# Mutating an antibody Fv against a Zf-HC2 domain-containing protein

The target was a Zf-HC2 domain-containing protein from Bdellovibrionota: MANFTDLELLILEKESVTCADVDALTYEYVEGELSESIRGRLDTHICSCEYCQENLWAYRETISLARELRDELQPVPTRVKQNLRKALNERLGLSLPLGDS

The starting Fv, numbered sequentially along each chain, was: VH: EVQLVESGGGLVQPGGSLRLSCSASGFTFSSYGIHWVRQVPGKGLVWISFTRRDGSRIAYADSVRGRFIISRDNAKNTLYLEMNNLRGEDTAVYYCARALLGPSDWGQGTLVTVSS VL: DIQLTQSPDSLAVSLGERATINCKSSQSLLVFGYPHDLLNWYQQRPGQPPRLLIHWASKRASGVPDRFSGSGFGTDFTLTITSLQAEDVAIYYCQQYNYLTSTFGQGTKLEIK

Structure prediction before any mutation:
Amino acid sequence: MANFTDLELLILEKESVTCADVDALTYEYVEGELSESIRGRLDTHICSCEYCQENLWAYRETISLARELRDELQPVPTRVKQNLRKALNERLGLSLPLGDS
Amino acid sequence: EVQLVESGGGLVQPGGSLRLSCSASGFTFSSYGIHWVRQVPGKGLVWISFTRRDGSRIAYADSVRGRFIISRDNAKNTLYLEMNNLRGEDTAVYYCARALLGPSDWGQGTLVTVSS
Amino acid sequence: DIQLTQSPDSLAVSLGERATINCKSSQSLLVFGYPHDLLNWYQQRPGQPPRLLIHWASKRASGVPDRFSGSGFGTDFTLTITSLQAEDVAIYYCQQYNYLTSTFGQGTKLEIK
Repeated sequence: MANFTDLELLILEKESVTCADVDALTYEYVEGELSESIRGRLDTHICSCEYCQENLWAYRETISLARELRDELQPVPTRVKQNLRKALNERLGLSLPLGDS
Repeated sequence: EVQLVESGGGLVQPGGSLRLSCSASGFTFSSYGIHWVRQVPGKGLVWISFTRRDGSRIAYADSVRGRFIISRDNAKNTLYLEMNNLRGEDTAVYYCARALLGPSDWGQGTLVTVSS
Repeated sequence: DIQLTQSPDSLAVSLGERATINCKSSQSLLVFGYPHDLLNWYQQRPGQPPRLLIHWASKRASGVPDRFSGSGFGTDFTLTITSLQAEDVAIYYCQQYNYLTSTFGQGTKLEIK
């Protein structure tokens, strides 16, 4: 038997998945942390529920933006950004883009 | 049974306006987004517009942005497409479709002809 | 905009045989945080509105026979029809749907040889 959280075990036992179930597991769904069986049960509901489709997409967009902010420097003027990239490339041996686009 | 019925198509001159309606039945209209998709006779499908179930989010194809207005009246189970400044390239069959992972349940379409 | 290019533009296949239709996207349809390619396949029989066959690149819509299957990921997708039947004469479209905008491929006409 796979290791499931209490919520995942409840979902396996339910007749059908609800919008609340999808919402409660949204993080795990987006991060790819659900077992195939749990994801399959959520997908069955998501296929027929426009509300959940839109909410998952919106959540995904939020997480994607947050990850971009963590992985990149804060928004700064282009000139400052280019100078910072040059310094990082020289000091840390990185190959950050120096052209603006 | 999910049913979508488009109406309001017809002949209109270039620069004119036309308002299409899409009447929905057999499902809870207020729970679904709806698409407009058009098809020039003998040609392929072209997505036009989408509105969320509550009207809070609307999207348009670049070719119609600023000329077409999608709206919905959930109390009447009806979707609308107001088409302004019509051009010859807008001649097509216009379909409405219920959103479930994109357009999934389609009406039979209504023909719009833009010609002098 | 994402462009979808189908190949071939048309094909003729004998009854009972296999038909293969390809769809190529101008950019990857894989997005962070969503475990599915947002690609659909539609069938449009003569004189009828389109019918959804496949969503998420590979999952059959309700009521679609097992002989229809989808595969692929990223930029290259395939619709396969096995045991071709007379009612499968149609134009087939791929479509990307990212909840903001959508585009269709140009269509592939399938005929019986």

All structures and outcomes described here were computed, and none was measured by experiment.

Trial 1. Heavy-chain Leu100Ser and light-chain His36Asn replaced a leucine resting on target Ser48 and a histidine hydrogen-bonded to target Asp43. There was reason to expect weaker binding than with the starting design, which remained the current lead. No reliable pose emerged, so the cost could have come from either site.

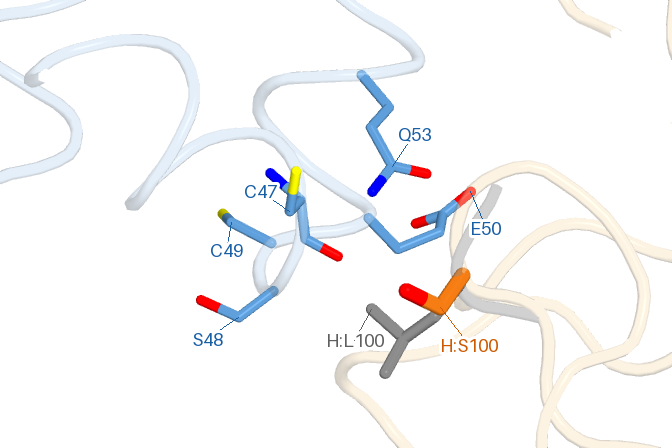
Heavy-chain Leu100Ser is overlaid on the earlier pose near target Ser48 and Glu50, with the old side chain gray, the new one orange and target residues blue. Each close-up shows one of several predicted models, with close polar atoms joined by dashes; the description keeps to bonds found in a majority of the models.

Trial 2. Heavy-chain Arg53Gln and Leu100Asp removed an arginine that formed a salt bridge with target Glu50 and lay against Tyr51, along with the leucine on target Ser48. According to the prediction, the pair made the binder worse at holding the target. The new contacts were uncertain, but losing a positive charge and adding a negative one plausibly suited this acidic patch poorly.

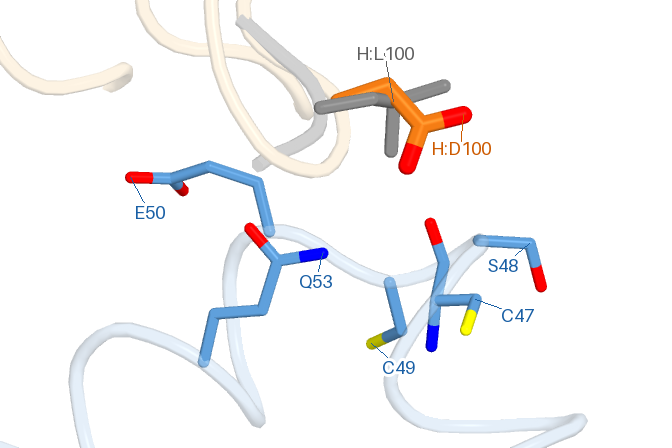
Heavy-chain Leu100Asp is overlaid on the earlier pose near target Ser48 and Glu50.

Trial 3. Light-chain Phe32Val and Tyr99Ser removed two aromatic rings. The phenylalanine had touched target Ile63, Ser64 and Arg67, with its backbone hydrogen-bonded to Arg60, and the tyrosine had covered target Gln53 and Trp57. With both mutations in place, the modelled binder appeared to underperform the current lead. It could not be placed reliably, and neither ring could be singled out.

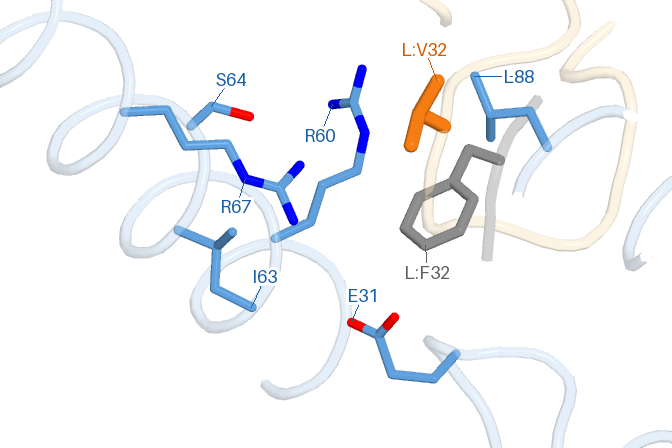
Light-chain Phe32Val is shown with target Arg60, Ile63, Ser64 and Arg67.

Trial 4. Heavy-chain Ser31Ala and Arg53Lys changed a serine that grazed target Glu50 and the arginine paired with that glutamate. Weaker binding was to be expected. The geometry was unresolved, but lysine preserved the charge, so arginine's reach or the serine's hydroxyl may have mattered.

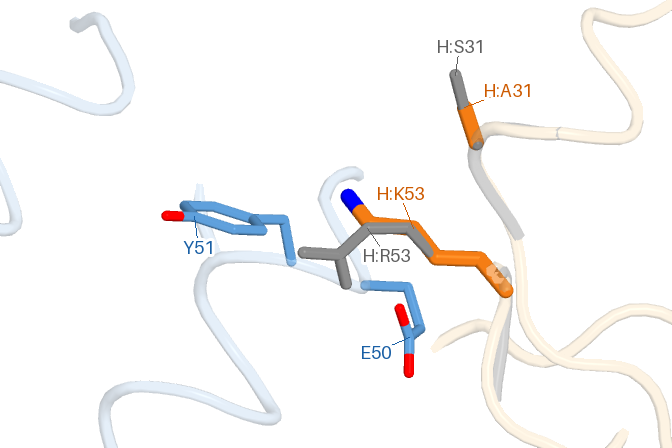
Heavy-chain Ser31Ala and Arg53Lys are overlaid on the earlier pose beside target Glu50 and Tyr51.

Trial 5. Heavy-chain Arg53Lys returned with light-chain Tyr34Met, which replaced a ring lying against target Tyr29. The prediction indicated a poorer hold on the target, without a dependable pose. The recurrence suggested a preference for arginine's flat, hydrogen-bonding guanidinium group, although lost aromatic packing could also have explained the result.

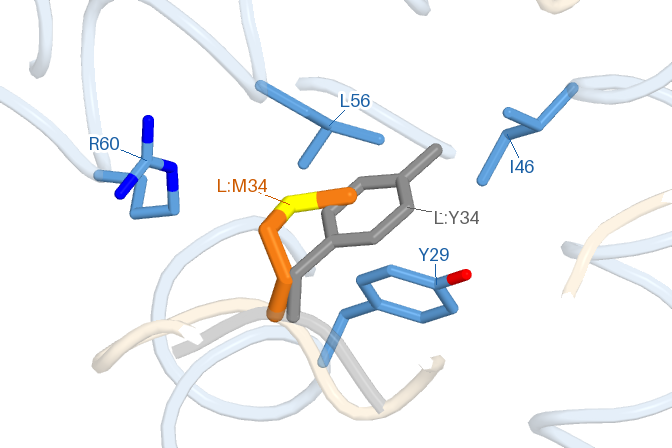
Light-chain Tyr34Met is shown with target Tyr29, Ile46, Leu56 and Arg60.

Trial 6. Heavy-chain Ser31Arg and light-chain Phe32Ile altered the serine beside target Glu50 and the ring on target Ile63, Ser64 and Arg67. So modified, the binder was predicted to fall short of the current lead. Its contacts were unclear, leaving no evidence that the added arginine reached the glutamate.

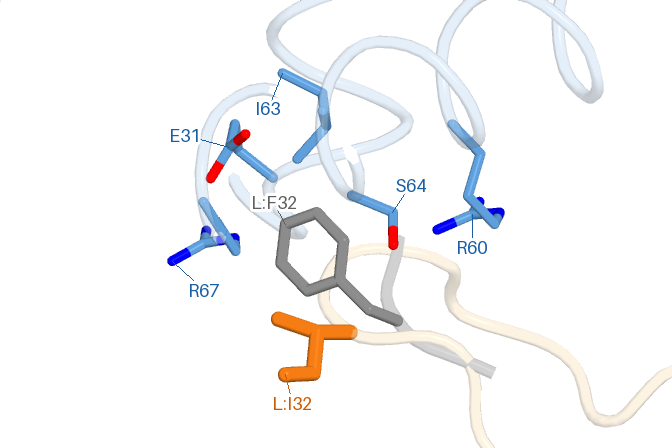
Light-chain Phe32Ile is shown with target Ile63, Ser64 and Arg67.

Trial 7. Heavy-chain Leu101Phe enlarged a residue that touched target Cys47 and Gln53 and hydrogen-bonded to the latter through its backbone. Light-chain Gly33Ala added a methyl group where glycine had brushed target Val30 and Arg60. There was reason to expect that the pair weakened binding. No trustworthy pose was found, though either site may have lacked room for extra bulk.

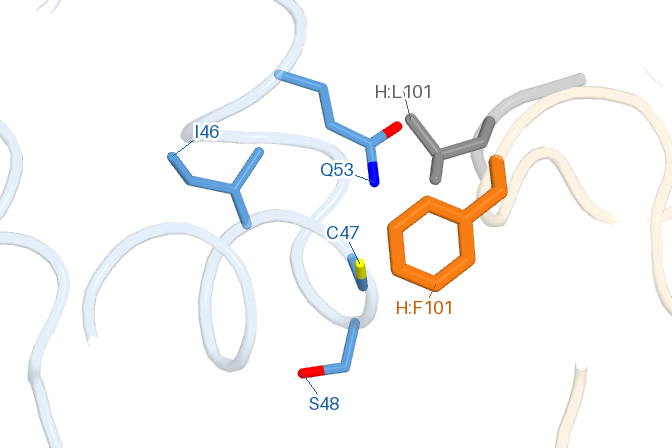
Heavy-chain Leu101Phe is overlaid on the earlier pose near target Cys47 and Gln53.

Trial 8. Light-chain Phe32Tyr and Leu38Tyr added a hydroxyl to the ring on target Ile63 and enlarged a leucine lying against target Trp57. According to the prediction, the binder held the target less well. Crowding beside the tryptophan was one possible cause, but the structure was too uncertain to show it.

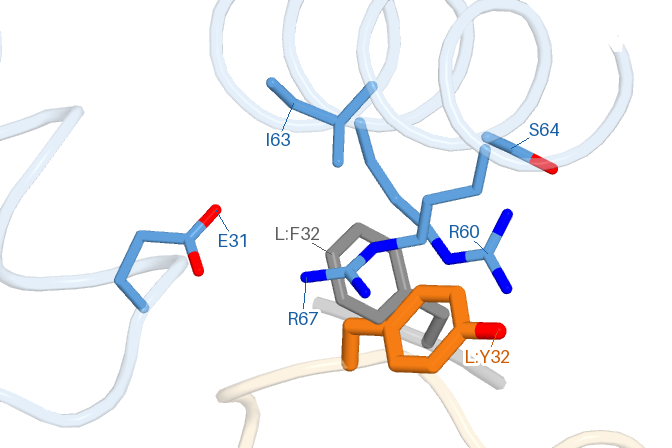
Light-chain Phe32Tyr is shown with target Arg60, Ile63 and Arg67.

Trial 9. Heavy-chain Gly33Ser replaced a glycine that scarcely reached target Glu50, and light-chain Leu100Ile changed a residue with no lasting target contact. With these in place, the modelled binder appeared to outbind the current lead, and both were carried forward. The serine hydrogen-bonded to target Glu50 and Glu54, while light-chain Tyr34 gained packing against target Trp57. The isoleucine made no steady contact, so a small donor beside two carboxylates seemed the likelier explanation, though it was not tested alone.

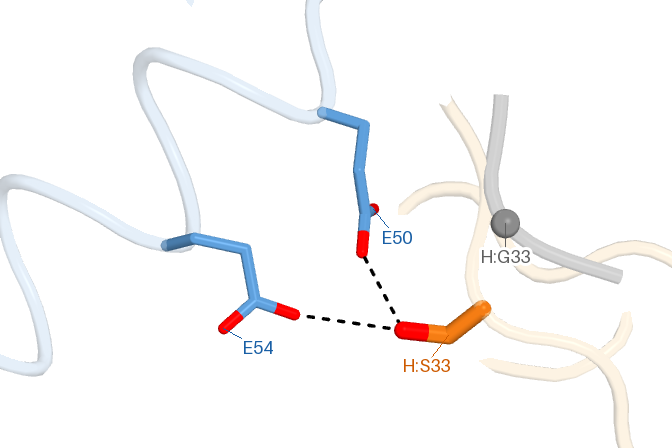
Heavy-chain Gly33Ser is shown with target Glu50 and Glu54.

Trial 10. Heavy-chain Pro103Ser changed a proline with no steady target contact, and light-chain Leu38Ala shortened the leucine on target Trp57. Much weaker binding was to be expected. No pose could be trusted, but alanine probably offered too little nonpolar surface to the indole, and losing proline may have loosened its loop.

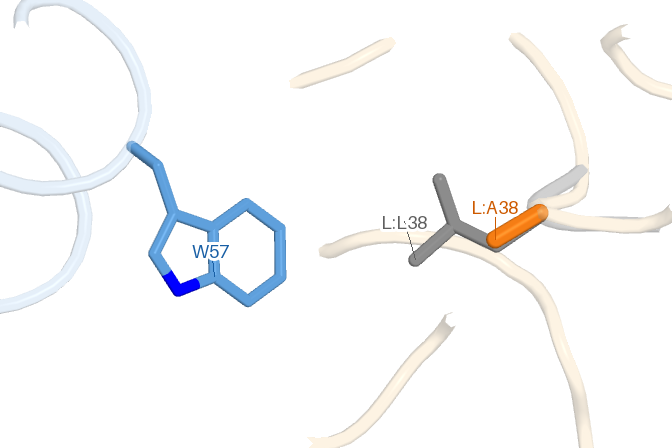
Light-chain Leu38Ala is overlaid on the earlier pose beside target Trp57.

Trial 11. Light-chain Leu38Ala was next paired with light-chain Ser58Asn, at a position without persistent target contact. The prediction again gave a far poorer hold and no settled pose. Two large losses sharing one mutation pointed to the leucine. Together with the tyrosine of trial 8, they suggested that a medium-sized aliphatic side chain fitted best.

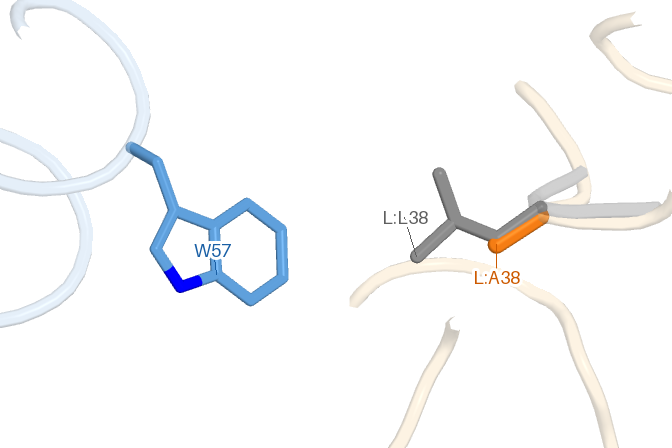
Target Trp57 is shown with light-chain Leu38Ala, overlaid on the earlier pose.

Trial 12. Light-chain Leu30Ile and Phe32Ile replaced a leucine lacking stable target contact and the ring on target Ile63 and Arg67. Thus mutated, the binder was predicted to fall far below the current lead. Its contacts could not be assigned, but two side chains branching close to the backbone might have distorted their shared loop.

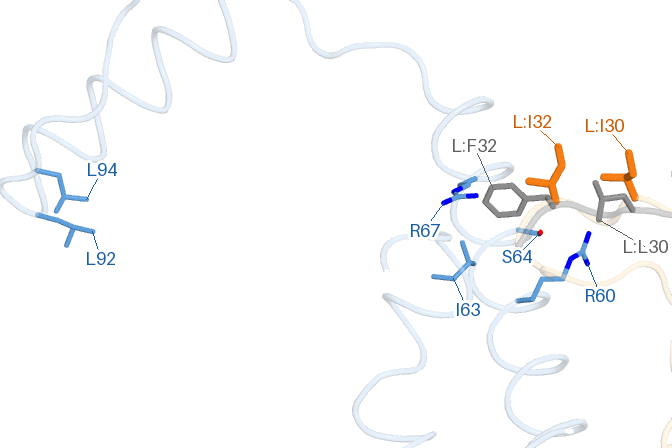
Light-chain Leu30Ile and Phe32Ile are shown with target Arg60, Ile63 and Arg67.

Trial 13. Heavy-chain Arg57Tyr removed an arginine that by then formed a salt bridge with target Glu61, and light-chain Phe32Leu replaced the ring on target Ile63 and Arg67. There was reason to expect far weaker binding. The lost charge pair was a plausible contributor, although no reliable structure supported that reading.

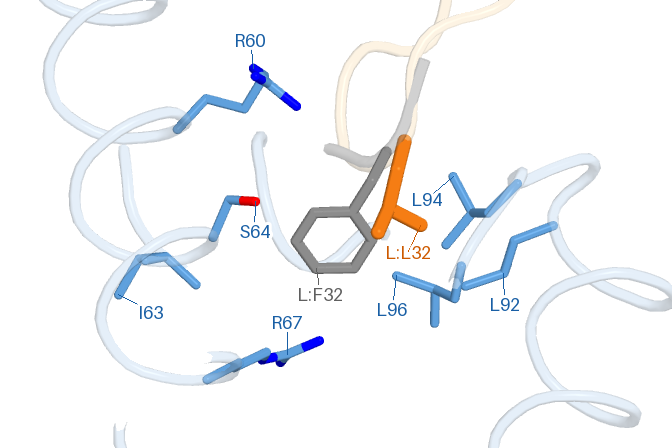
Light-chain Phe32Leu is overlaid on the earlier pose near target Ile63 and Arg67.

Trial 14. Heavy-chain Tyr32Phe took the hydroxyl from a ring on target Glu50, and light-chain Phe32Ser removed the ring on target Ile63 and Arg67. According to the prediction, the binder held the target about as well as before, and the current lead was retained. The heavy-chain phenylalanine still touched target Glu50. The serine lost the packing but kept the backbone hydrogen bond to target Arg60. The light-chain ring therefore seemed dispensable, unless the other mutation compensated for it.

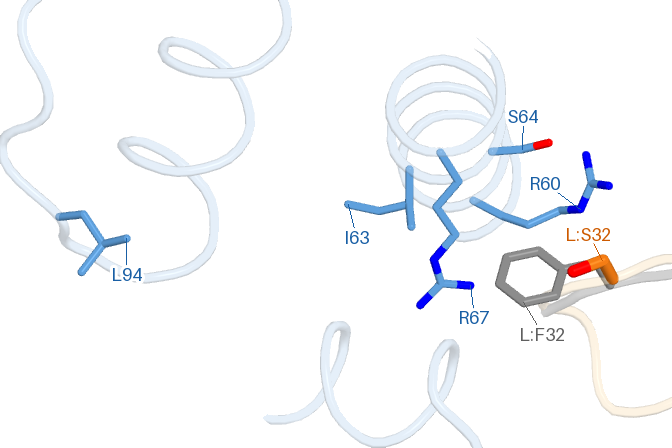
Light-chain Phe32Ser is shown with target Arg60, Ile63 and Arg67.

Trial 15. Light-chain Tyr34His and Pro35Arg changed a tyrosine on target Trp57 and a proline against target Tyr29 and Arg39. With both in place, the modelled binder appeared to underperform the current lead by a wide margin. The pose was undetermined, but repulsion from target Arg39, a less rigid loop or poorer ring packing could each have contributed.

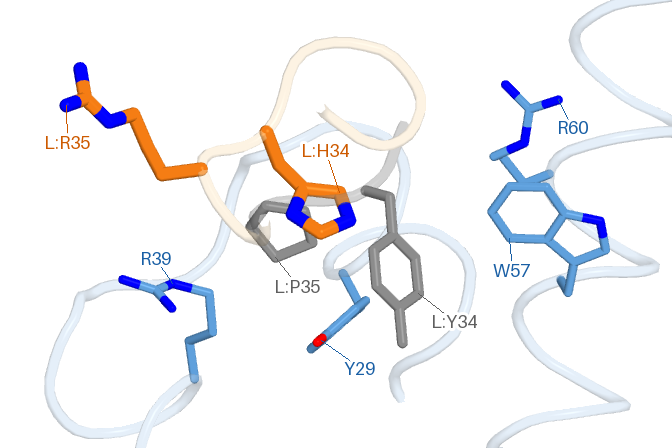
Light-chain Tyr34His and Pro35Arg are overlaid on the earlier pose near target Tyr29, Arg39 and Trp57.

Trial 16. Heavy-chain Arg52Asn and Ala99Leu replaced an arginine salt-bridged to target Glu54 and an alanine that grazed target Glu50. Stronger binding was to be expected, and this variant became the current lead. The asparagine only brushed target Glu54 and the leucine made no steady contact, so their own contacts did not explain the gain. Heavy-chain Arg53, Arg57 and Leu100 gained packing on target Glu50, Trp57 and Gln53, respectively. Heavy-chain Ser33 lost its hydrogen bond to target Glu54, and heavy-chain Arg53 and Leu100 left target Tyr51 and Cys49. The loops may have settled into a better overall fit.

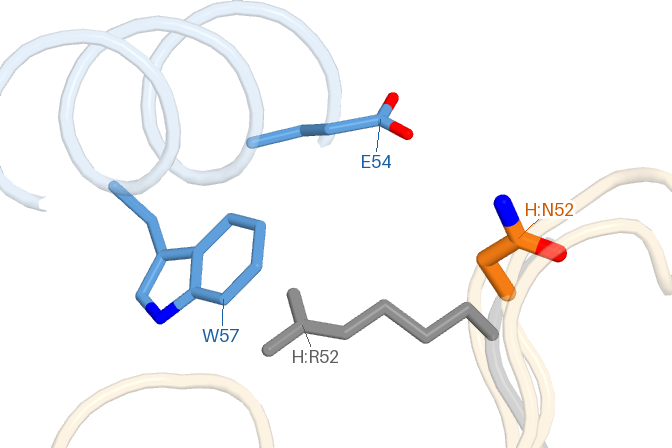
Heavy-chain Arg52Asn is shown with target Glu54 and Trp57.

Trial 17. Heavy-chain Pro103Tyr replaced a proline that now rested on target Ser48, and light-chain Asn98Gln lengthened a residue hydrogen-bonded to target Arg60. According to the prediction, the pair made the binder better at holding the target, and both were kept. The tyrosine covered target Cys47 and Ser48, and the glutamine made a backbone hydrogen bond to target Arg60. Target Gln53 gained a backbone hydrogen bond from heavy-chain Leu99 and packing from light-chain Tyr99, while losing contact with heavy-chain Leu100. Backbone hydrogen bonds from heavy-chain Leu101 to target Cys47 and from light-chain Phe32 to target Arg60 disappeared. The ring's broader packing may have helped, but the two mutations were not separated.

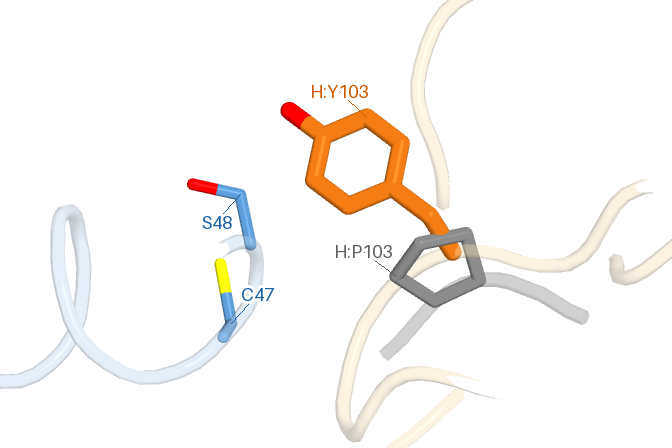
Heavy-chain Pro103Tyr is shown with target Cys47 and Ser48.

The best design overall came from trial 17: VH: EVQLVESGGGLVQPGGSLRLSCSASGFTFSSYSIHWVRQVPGKGLVWISFTNRDGSRIAYADSVRGRFIISRDNAKNTLYLEMNNLRGEDTAVYYCARLLLGYSDWGQGTLVTVSS VL: DIQLTQSPDSLAVSLGERATINCKSSQSLLVFGYPHDLLNWYQQRPGQPPRLLIHWASKRASGVPDRFSGSGFGTDFTLTITSLQAEDVAIYYCQQYQYITSTFGQGTKLEIK

It carried heavy-chain Gly33Ser, Arg52Asn, Ala99Leu and Pro103Tyr, with light-chain Asn98Gln and Leu100Ile. It was predicted to bind far better than the starting design, and its interface was modelled with moderate confidence.

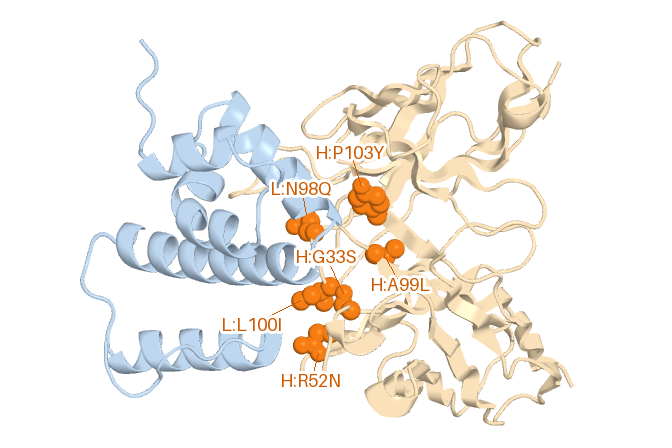
The final complex is shown with the target pale blue, the binder pale orange and side chains differing from the start as orange spheres.

At the target's acidic Glu50 and Glu54, the predictions favored a small hydrogen-bond donor at heavy-chain 33 and arginine at heavy-chain 53, which finally paired with target Glu54. The salt bridge from heavy-chain 52 could be given up. Around target Cys47, Ser48 and Gln53, they favored backbone hydrogen bonds and packing from a heavy-chain loop bearing leucines at 99 to 101 and tyrosine at 103. Target Trp57 was covered by heavy-chain Arg57 and light-chain Tyr99 and Ile100, while light-chain Pro35 met target Tyr29 and Arg39, and light-chain His36 hydrogen-bonded to target Asp43.

The predictions disfavored variants that replaced heavy-chain Arg53 or Arg57, made heavy-chain 100 polar, put arginine at light-chain 35 or, most clearly, shortened light-chain Leu38. At light-chain 32, serine was the only replacement tolerated. Because every trial changed two residues, each of these preferences remained an inference.